# Minibinder variants against a Winogradskyella DUF4382 protein

The target is a DUF4382 domain-containing protein from Winogradskyella, possibly a single domain of it.

Target sequence: MKHLDLVKLFTFAFVIFLGTTSCSQDELSNGELSGVTVSLKTTSSDANDVFLEIDDVQVRISDDVDSLSSWVSLKTINSGTHNVSDLNDDLELMLVDQFEMASTYIYEIRLVLGDNNFLNINETLVSLDIEGAGSKTPSNLVETEFTANSVYNVVINLDLDQSISYNESEGMMTFNPRLYTEIRQIEY

Starting binder: QRRRSPRFTEDDLRAMNRIADELRARGASRPEVREAIFDFLEEKFPEHLSNGYLYMLRRRDANRYQAI

Predicted starting complex, target first:
């Protein structure tokens, strides 16, 4: 249900694109569109490998935080489990590659995490428990207008050192995602 | 009493993601994809999964079983 509502909203935006291209391939079809690229970086001082399942990247386009239709999928190109501990200053994971969407105000961006999260410590694979410590959809308020005919470069920074901790009562590693988001507009 | 290091390689990561991608393409549910990933990990690293890891797998399945 939740993802199906987001798919409906995404399909509506896609139909807008198709409608504008059926008659012409000129600048008019891009007059109400903006482009978005999203990358993931991490900060880690630890040598352990951290694996996170990334399901999607989404933005909220409405002030109504409780409505599922407020969230729009940016249609990640790299869903799946990734070694995120290797994503440092010199290496970023591209999650969204110039996705075209209707020009609108963006309230919030979120990373949608899946179920398969773990790390490799001292030759042992250890599960990361998000449900005990944090949110599977960590987010940042960004409150930025994506203006027409512009491209936005978004970098999500995940602080692994502050996101991962040991829960002694459960004997498990927990994951409470700590994010910082940077957005830069590229002029056309 | 020697312990062998688990060698979770880039090829293992690609194999895991391929399993997930193929199941998603066939319309598999999230629990079905998760089960296949766990089966892959148990086959590859049977002696290097922590007791906490196995407990987390079972706890999550129990929490999602709502017919009981």
């Amino acid at each position: 249900m939740k993802h199906l509502d987001l798919v409906k909203l995404f399909t509506f935006a896609f139909v807008i694109f198709l409608g504008t291209t059926s008659c012409s391939q000129d600048e008019l079809s891009n007059g109400e569109l903006s482009g978005v690229t999203v990358s993931l970086k991490t900060t880690s001082s630890d040598a352990n490998d951290v694996f996170l399942e990334i399901d999607d990247v989404q933005v909220r386009i409405s002030d109504d935080v409780d409505s599922l239709s407020s969230w729009v999928s940016l249609k990640t190109i790299n869903s799946g489990t990734h070694n995120v501990s290797d994503l440092n200053d010199d290496l970023e994971l591209m999650l969204v590659d110039q996705f075209e969407m209707a020009s609108t105000y963006i309230y919030e961006i979120r990373l949608v995490l899946g179920d398969n999260n773990f790390l490799n410590i001292n030759e042992t694979l250890v599960s990361l428990d998000i449900e005990g410590a944090g949110s599977k959809t960590p987010s940042n308020l960004v409150e930025t207008e994506f203006t027409a005919n512009s491209v936005y470069n978004v970098v999500i920074n995940l602080d692994l050192d502050q996101s991962i901790s040991y829960n002694e009562s459960e004997g498990m590693m927990t994951f409470n995602p700590r994010l910082y988001t940077e957005i830069r507009q590229i002029e056309y | 009493q020697r312990r062998r290091s688990p060698r979770f390689t880039e090829d293992d990561l690609r194999a895991m993601n391929r399993i997930a991608d193929e199941l998603r393409a066939r319309g598999a549910s999230r629990p079905e994809v998760r089960e296949a990933i766990f089966d892959f990990l148990e086959e590859k690293f049977p002696e290097h999964l922590s007791n906490g890891y196995l407990y987390m797998l079972r706890r999550r399945d129990a929490n999602r079983y709502q017919a009981i």

Every structure and every effect on binding described here is computed, not measured.

## 1. Positions 4, 7 and 8

Three mutations in the binder's N-terminal loop, Arg4 to Met, Arg7 to Thr and Phe8 to Met, are together predicted to strengthen binding. Position 4 loses a marginal contact with target Glu123, and neither residue at position 7 holds a steady contact. Met8 sits against target Phe51 and Phe118, as Phe8 did, while binder Pro6 gains target Leu125. No single mutation can be credited, and all three enter the reference, the best design so far.

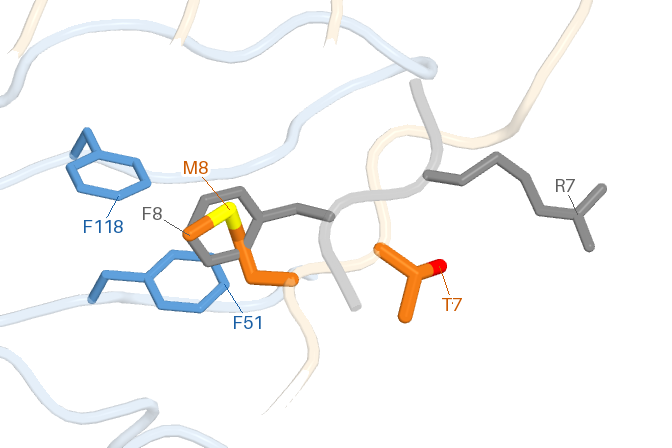
Phe8 to Met and Arg7 to Thr with target Phe51 and Phe118; old side chains are gray, new ones orange and target residues blue. The close-ups each come from a single predicted structure, whose polar contacts are dashed; the discussion ignores those that don't recur across predictions.

## 2. Position 24

Changing Arg24 to Tyr in helix 1 is predicted to weaken binding sharply. The arginine forms a salt bridge with target Glu53, which a neutral ring cannot replace. The variant has no reliable placement, so the lost charge pair is an inferred cause.

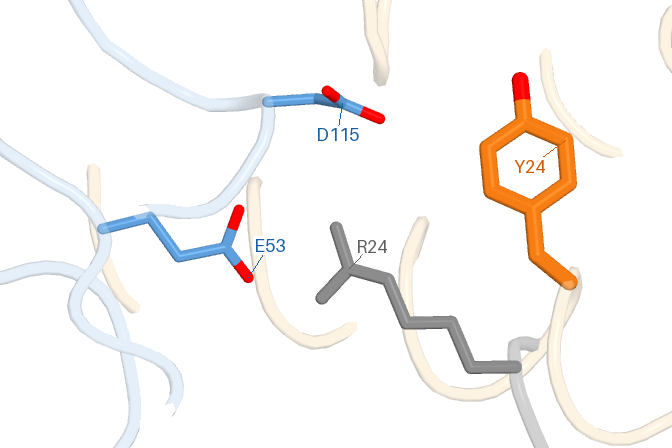
Arg24 to Tyr, overlaid on the reference pose, with target Glu53 and Asp115.

## 3. Position 8

With Met8 to Tyr in the N-terminal loop, predicted binding weakens greatly, and the model settles on no clear arrangement. Both Met and Phe fit against target Phe51 and Phe118, so tyrosine's hydroxyl, adding length and polarity at a hydrophobic patch, is a likelier problem than its ring.

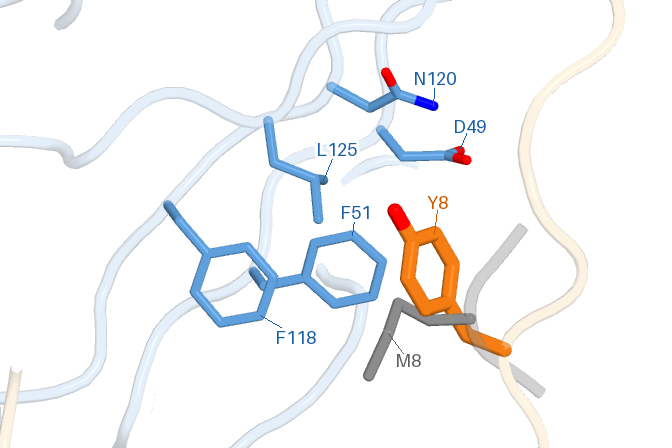
Met8 to Tyr with target Asp49, Phe51, Phe118, Asn120 and Leu125.

## 4. Position 17

Asn17 to Met, in helix 1, is predicted to weaken binding severely. Asn17 lies against target Gly80 and Thr81 and hydrogen-bonds to the latter's backbone. Methionine cannot reproduce that bond, which may explain why the docking becomes uncertain.

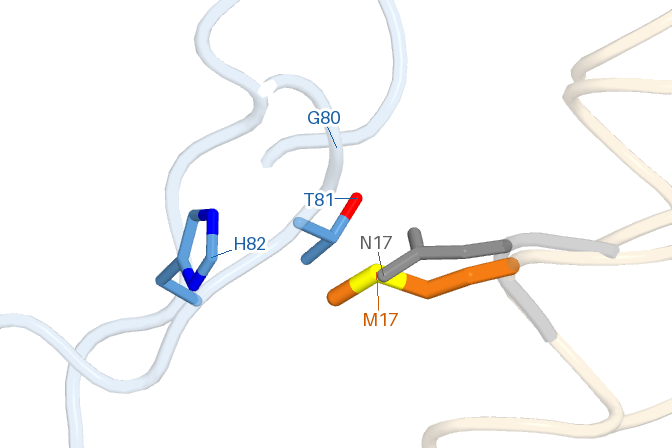
Asn17 to Met, overlaid on the reference pose, with target Gly80, Thr81 and His82.

## 5. Position 6

The N-terminal loop mutation Pro6 to Glu is predicted to weaken binding, and leaves the pose unresolved. Pro6 rests on target Glu123 and Leu125. Glutamate may loosen the loop and repel that acidic neighbor.

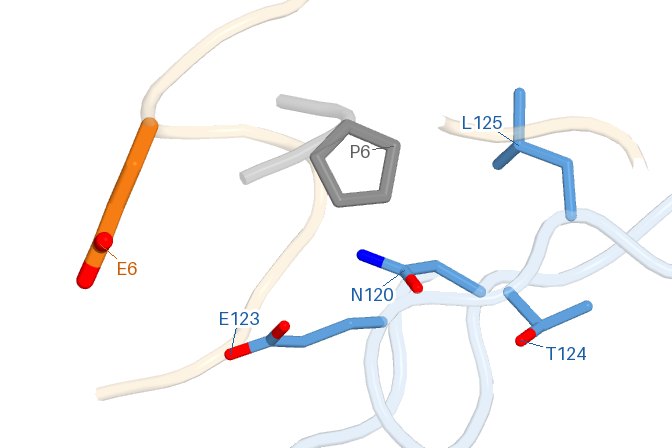
Pro6 to Glu, overlaid on the reference pose, with target Asn120, Glu123, Thr124 and Leu125.

## 6. Position 17

For Asn17 to Leu in helix 1, the prediction is much weaker binding, with no dependable pose. Leucine is close to asparagine in size but, like methionine, cannot hydrogen-bond to the backbone of target Thr81. Together these variants suggest that the polar amide matters.

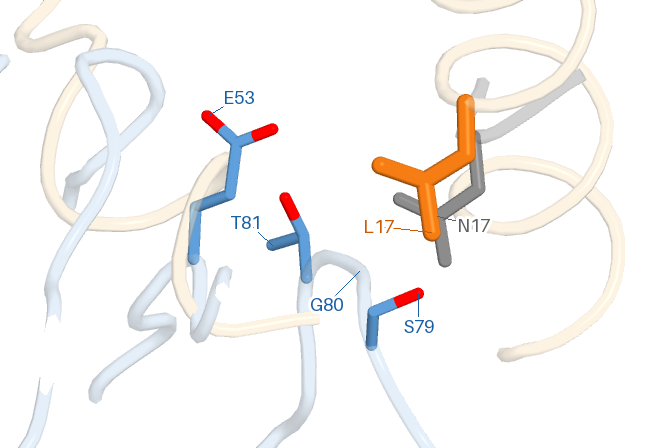
Asn17 to Leu, overlaid on the reference pose, with target Glu53, Ser79, Gly80 and Thr81.

## 7. Position 64

In helix 3, Arg64 to Leu is predicted to weaken binding greatly. It removes a salt bridge with target Asp129, and the binder's position becomes uncertain. This acidic site apparently prefers a positive partner to a hydrophobic one.

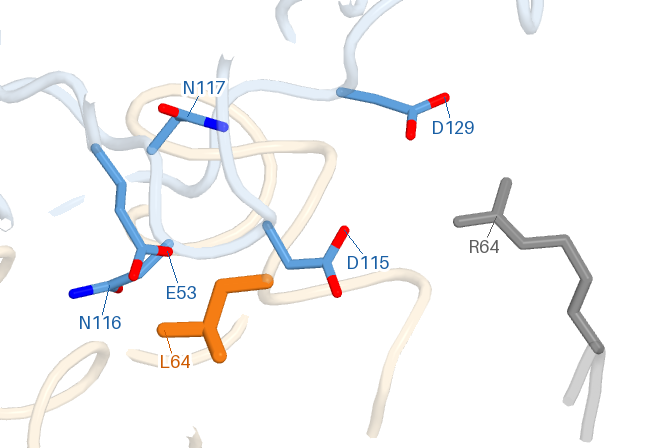
Arg64 to Leu, overlaid on the reference pose, with target Asp115, Asn116 and Asp129.

## 8. Position 45

Phe45 to Leu, in the loop after helix 2, is predicted to strengthen binding. Phe45 presses on target Leu125, whereas leucine only grazes it. The binder shifts, and its Thr7 gains hydrogen bonds to target Asp49 and Asn120. Meanwhile, binder Pro6 leaves target Glu123 and Leu125, and binder Met8 leaves target Phe118. The benefit may come from this repositioning, and Leu45 joins the reference.

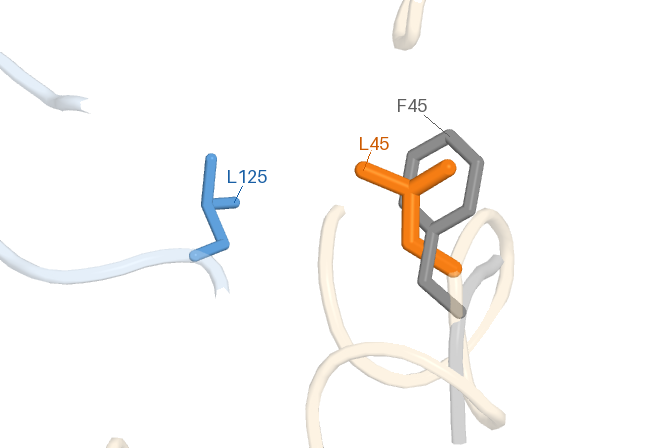
Phe45 to Leu with target Leu125.

## 9. Position 41

Replacing Leu41 with Trp in helix 2 is predicted to weaken binding drastically. Leucine nestles against target Phe118 and Leu125, while the variant yields no trustworthy complex. The large indole probably does not fit the space.

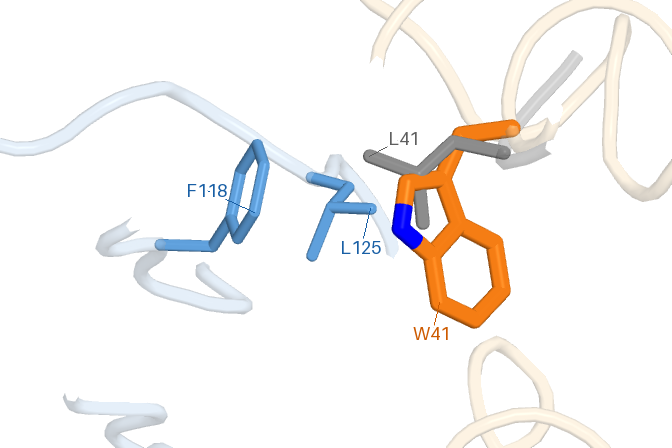
Leu41 to Trp with target Phe118 and Leu125.

## 10. Position 13

Predicted binding weakens steeply with Leu13 to Glu in helix 1. Leucine covers target Phe51 and Thr81; glutamate instead hydrogen-bonds to target His82 and the Asn83 backbone. The pose moves, giving helix 2 new hydrophobic contacts but costing binder Thr7 its bonds to target Asn120 and the Asp49 backbone. The gains apparently cannot offset these losses and the cost of a charge beside a nonpolar patch.

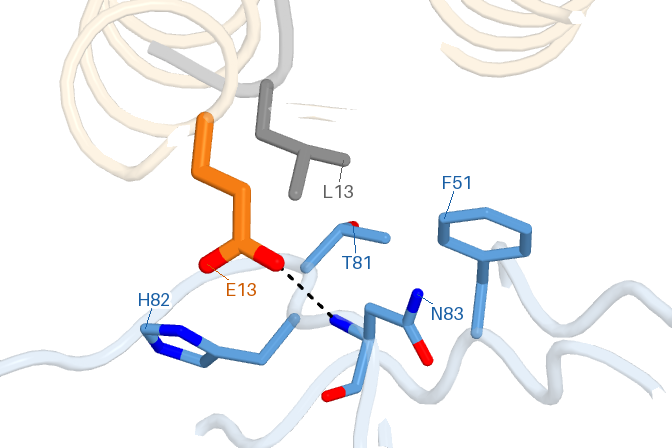
Leu13 to Glu with target Phe51, Thr81, His82 and Asn83.

## 11. Position 7

Reverting Thr7 to Arg in the N-terminal loop is predicted to weaken binding. Threonine hydrogen-bonds to target Asp49 and Asn120 and lies against target Phe51. Arginine trades all this for a salt bridge to Asp49, suggesting that a compact polar residue suits this pose better.

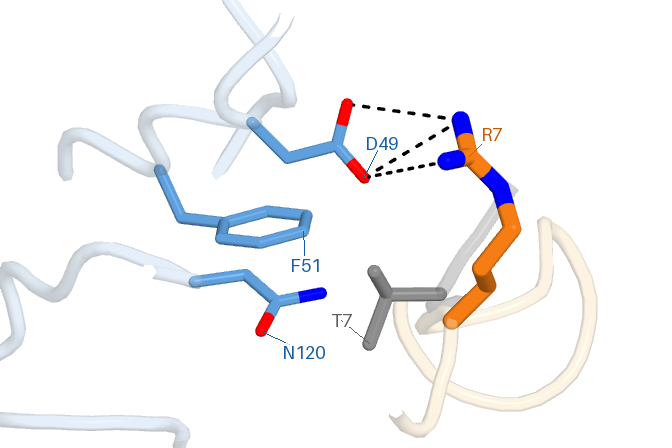
Thr7 to Arg with target Asp49, Phe51 and Asn120.

## 12. Position 51

Weaker binding is predicted for Asn51 to Leu, in the loop before helix 3. Asparagine only brushes target Thr124, and leucine finds no lasting partner. As the binder shifts, its Met8 and Met16 reach target Phe118, but its Thr7 loses its bonds to target Asp49. The effect seems indirect, perhaps through loop shape.

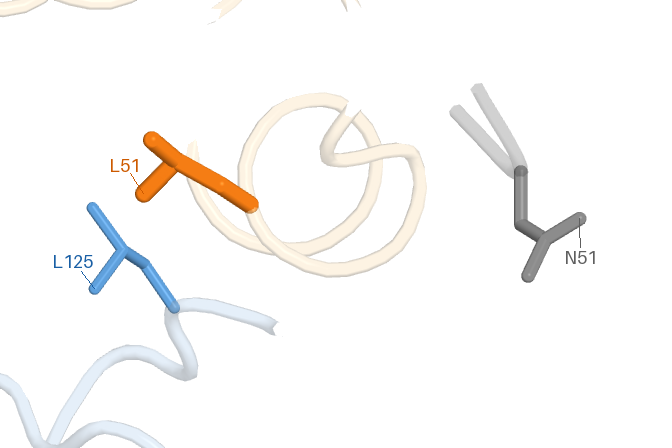
Asn51 to Leu with target Leu125, the old binder overlaid on the new pose.

## 13. Position 16

Shortening Met16 to Ala in helix 1 is predicted to weaken binding. Methionine leans on target Thr81; the variant docks differently, with alanine just skimming target Leu125. The longer side chain may help seat the helix.

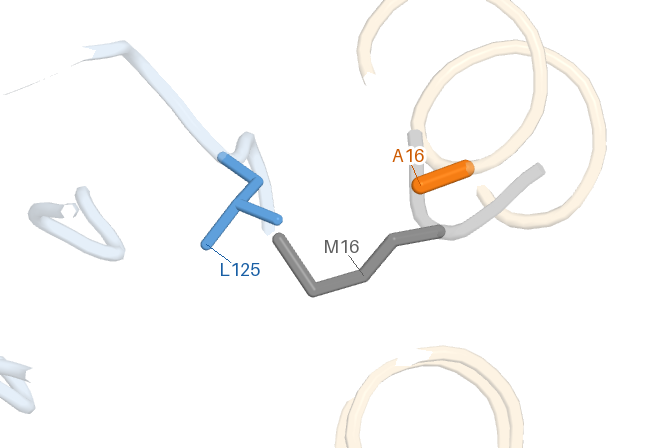
Met16 to Ala with target Leu125, the old binder overlaid on the new pose.

## 14. Position 6

Pro6 to Leu, in the N-terminal loop, is predicted to weaken binding. Proline now only grazes target Asp49 and Asn83, and leucine makes no stable contact. Neighboring Thr7 loses hydrogen bonds to target Asn120 and the Asp49 backbone. Since glutamate also fares worse here, proline's value may lie in constraining the loop.

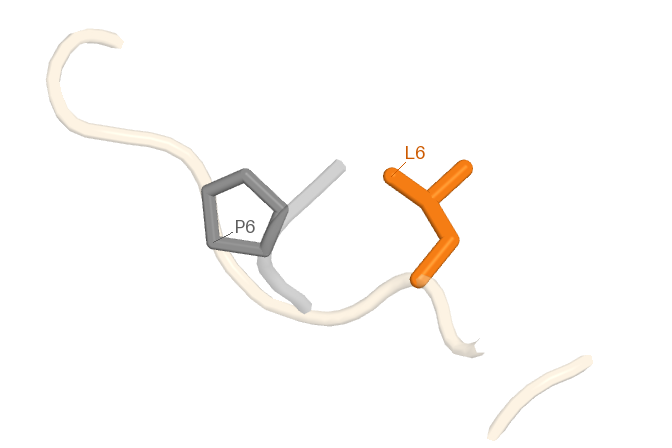
Pro6 to Leu, the old binder overlaid on the new pose, with no target residue near enough to draw.

## 15. Positions 17, 47 and 64

Combining Asn17 to Leu in helix 1, Glu47 to Met in the loop after helix 2 and Arg64 to Asn in helix 3 is predicted to weaken binding heavily. No convincing pose emerges. In the reference, Glu47 and Arg64 make only slight contact with target Glu123 and Asp129, respectively. Leu17 forfeits the bond to target Thr81 and is damaging alone in variant 6, so it could suffice here; the other effects cannot be separated.

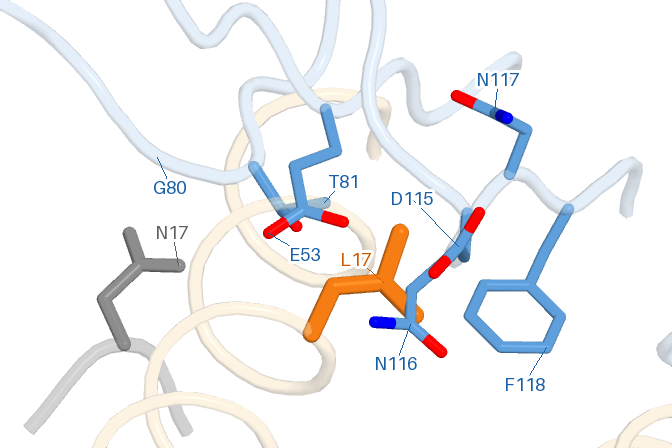
Asn17 to Leu, overlaid on the reference pose, with target Glu53, Gly80 and Thr81.

## 16. Positions 16, 24 and 60

Met16 to Leu and Arg24 to Leu in helix 1, with Arg60 to Glu in helix 3, are predicted to weaken binding greatly, leaving the placement undetermined. The original residues contact target Thr81, Glu53 and Met172, respectively. Losing the Glu53 salt bridge echoes variant 2, but no one mutation can be blamed.

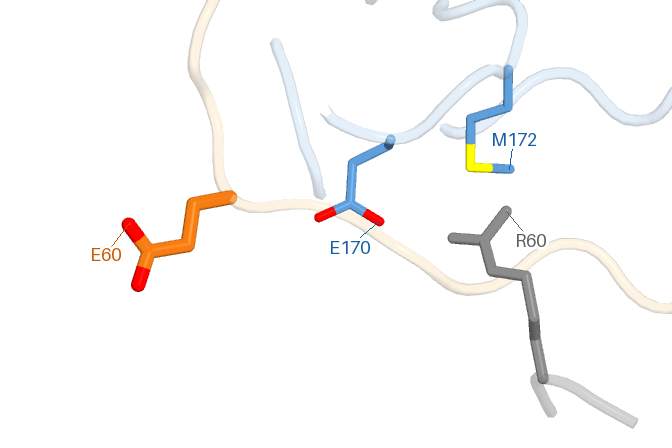
Arg60 to Glu, overlaid on the reference pose, with target Glu170 and Met172.

## 17. Position 49

Leu49 to Phe, in the loop after helix 2, is predicted to strengthen binding greatly. Leucine hardly reaches target Leu125, whereas phenylalanine lies against both it and target Phe118, plausibly filling spare room. Binder Met8 regains target Phe118, and binder His48 adds packing with target Leu125. Binder Thr7 gains target Glu123 but loses hydrogen bonds to target Asp49 and Asn120, and binder Arg30 loses a salt bridge to target Glu131. Better packing appears to outweigh these losses, and Phe49 enters the reference.

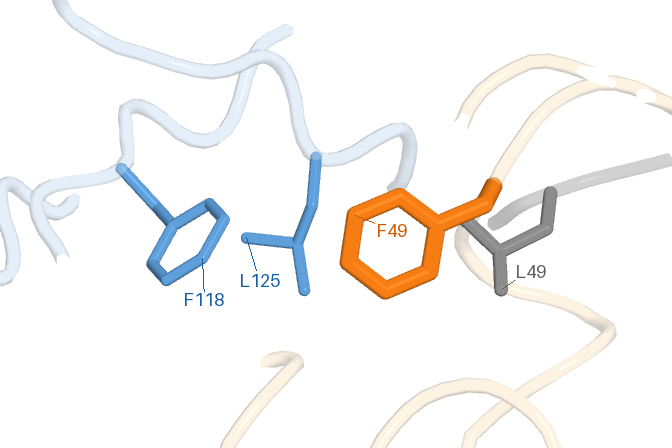
Leu49 to Phe with target Phe118 and Leu125.

## 18. Position 13

Swapping Leu13 for Ile in helix 1 is predicted to weaken binding. Leucine spans target Phe51, Thr81 and His82; isoleucine keeps only Phe51. The pose shifts: binder Thr7 recovers its bond to target Asn120, and binder Ile37 replaces Met8 against target Phe118. Isoleucine's branching near the backbone probably suits the site less well.

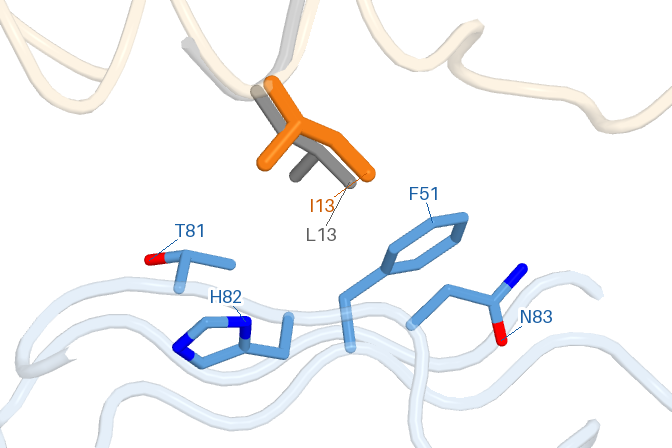
Leu13 to Ile with target Phe51, Thr81, His82 and Asn83.

## What the target favors

Variant 17 is the best design, carrying Met4, Thr7, Met8, Leu45 and Phe49. Its modelled interface is confident, and it is predicted to bind much more strongly than the start.

Final binder: QRRMSPTMTEDDLRAMNRIADELRARGASRPEVREAIFDFLEEKLPEHFSNGYLYMLRRRDANRYQAI

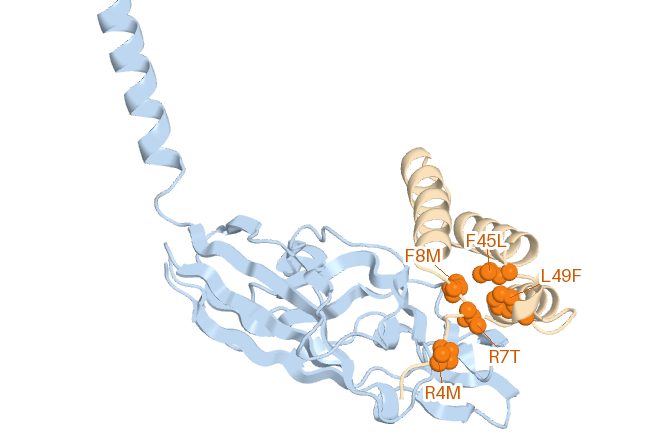
The final complex, with the target pale blue, the binder pale orange and side chains that differ from the start as orange spheres.

The predictions favor closely fitted hydrophobic side chains over target Phe51, Phe118 and Leu125: binder Met8, Leu13, Leu41 and especially Phe49, with the smaller Leu at 45. Beside this patch, target Thr81 is best served by the bulk of binder Met16 and the amide of binder Asn17. Binder Pro6, Thr7 and Asn51 appear to help position the loops.

Acidic target residues pair with binder arginines: Glu53 with Arg24, and Asp129 and Glu170 with Arg64. Binder Arg30's salt bridge to target Asp115 and binder His48's backbone bond to target Leu125 also persist, though neither position is varied.

The predictions argue against removing the charge at binder positions 24 or 64, and against nonpolar residues at 17, Tyr at 8, Trp at 41, and Glu or Ile at 13.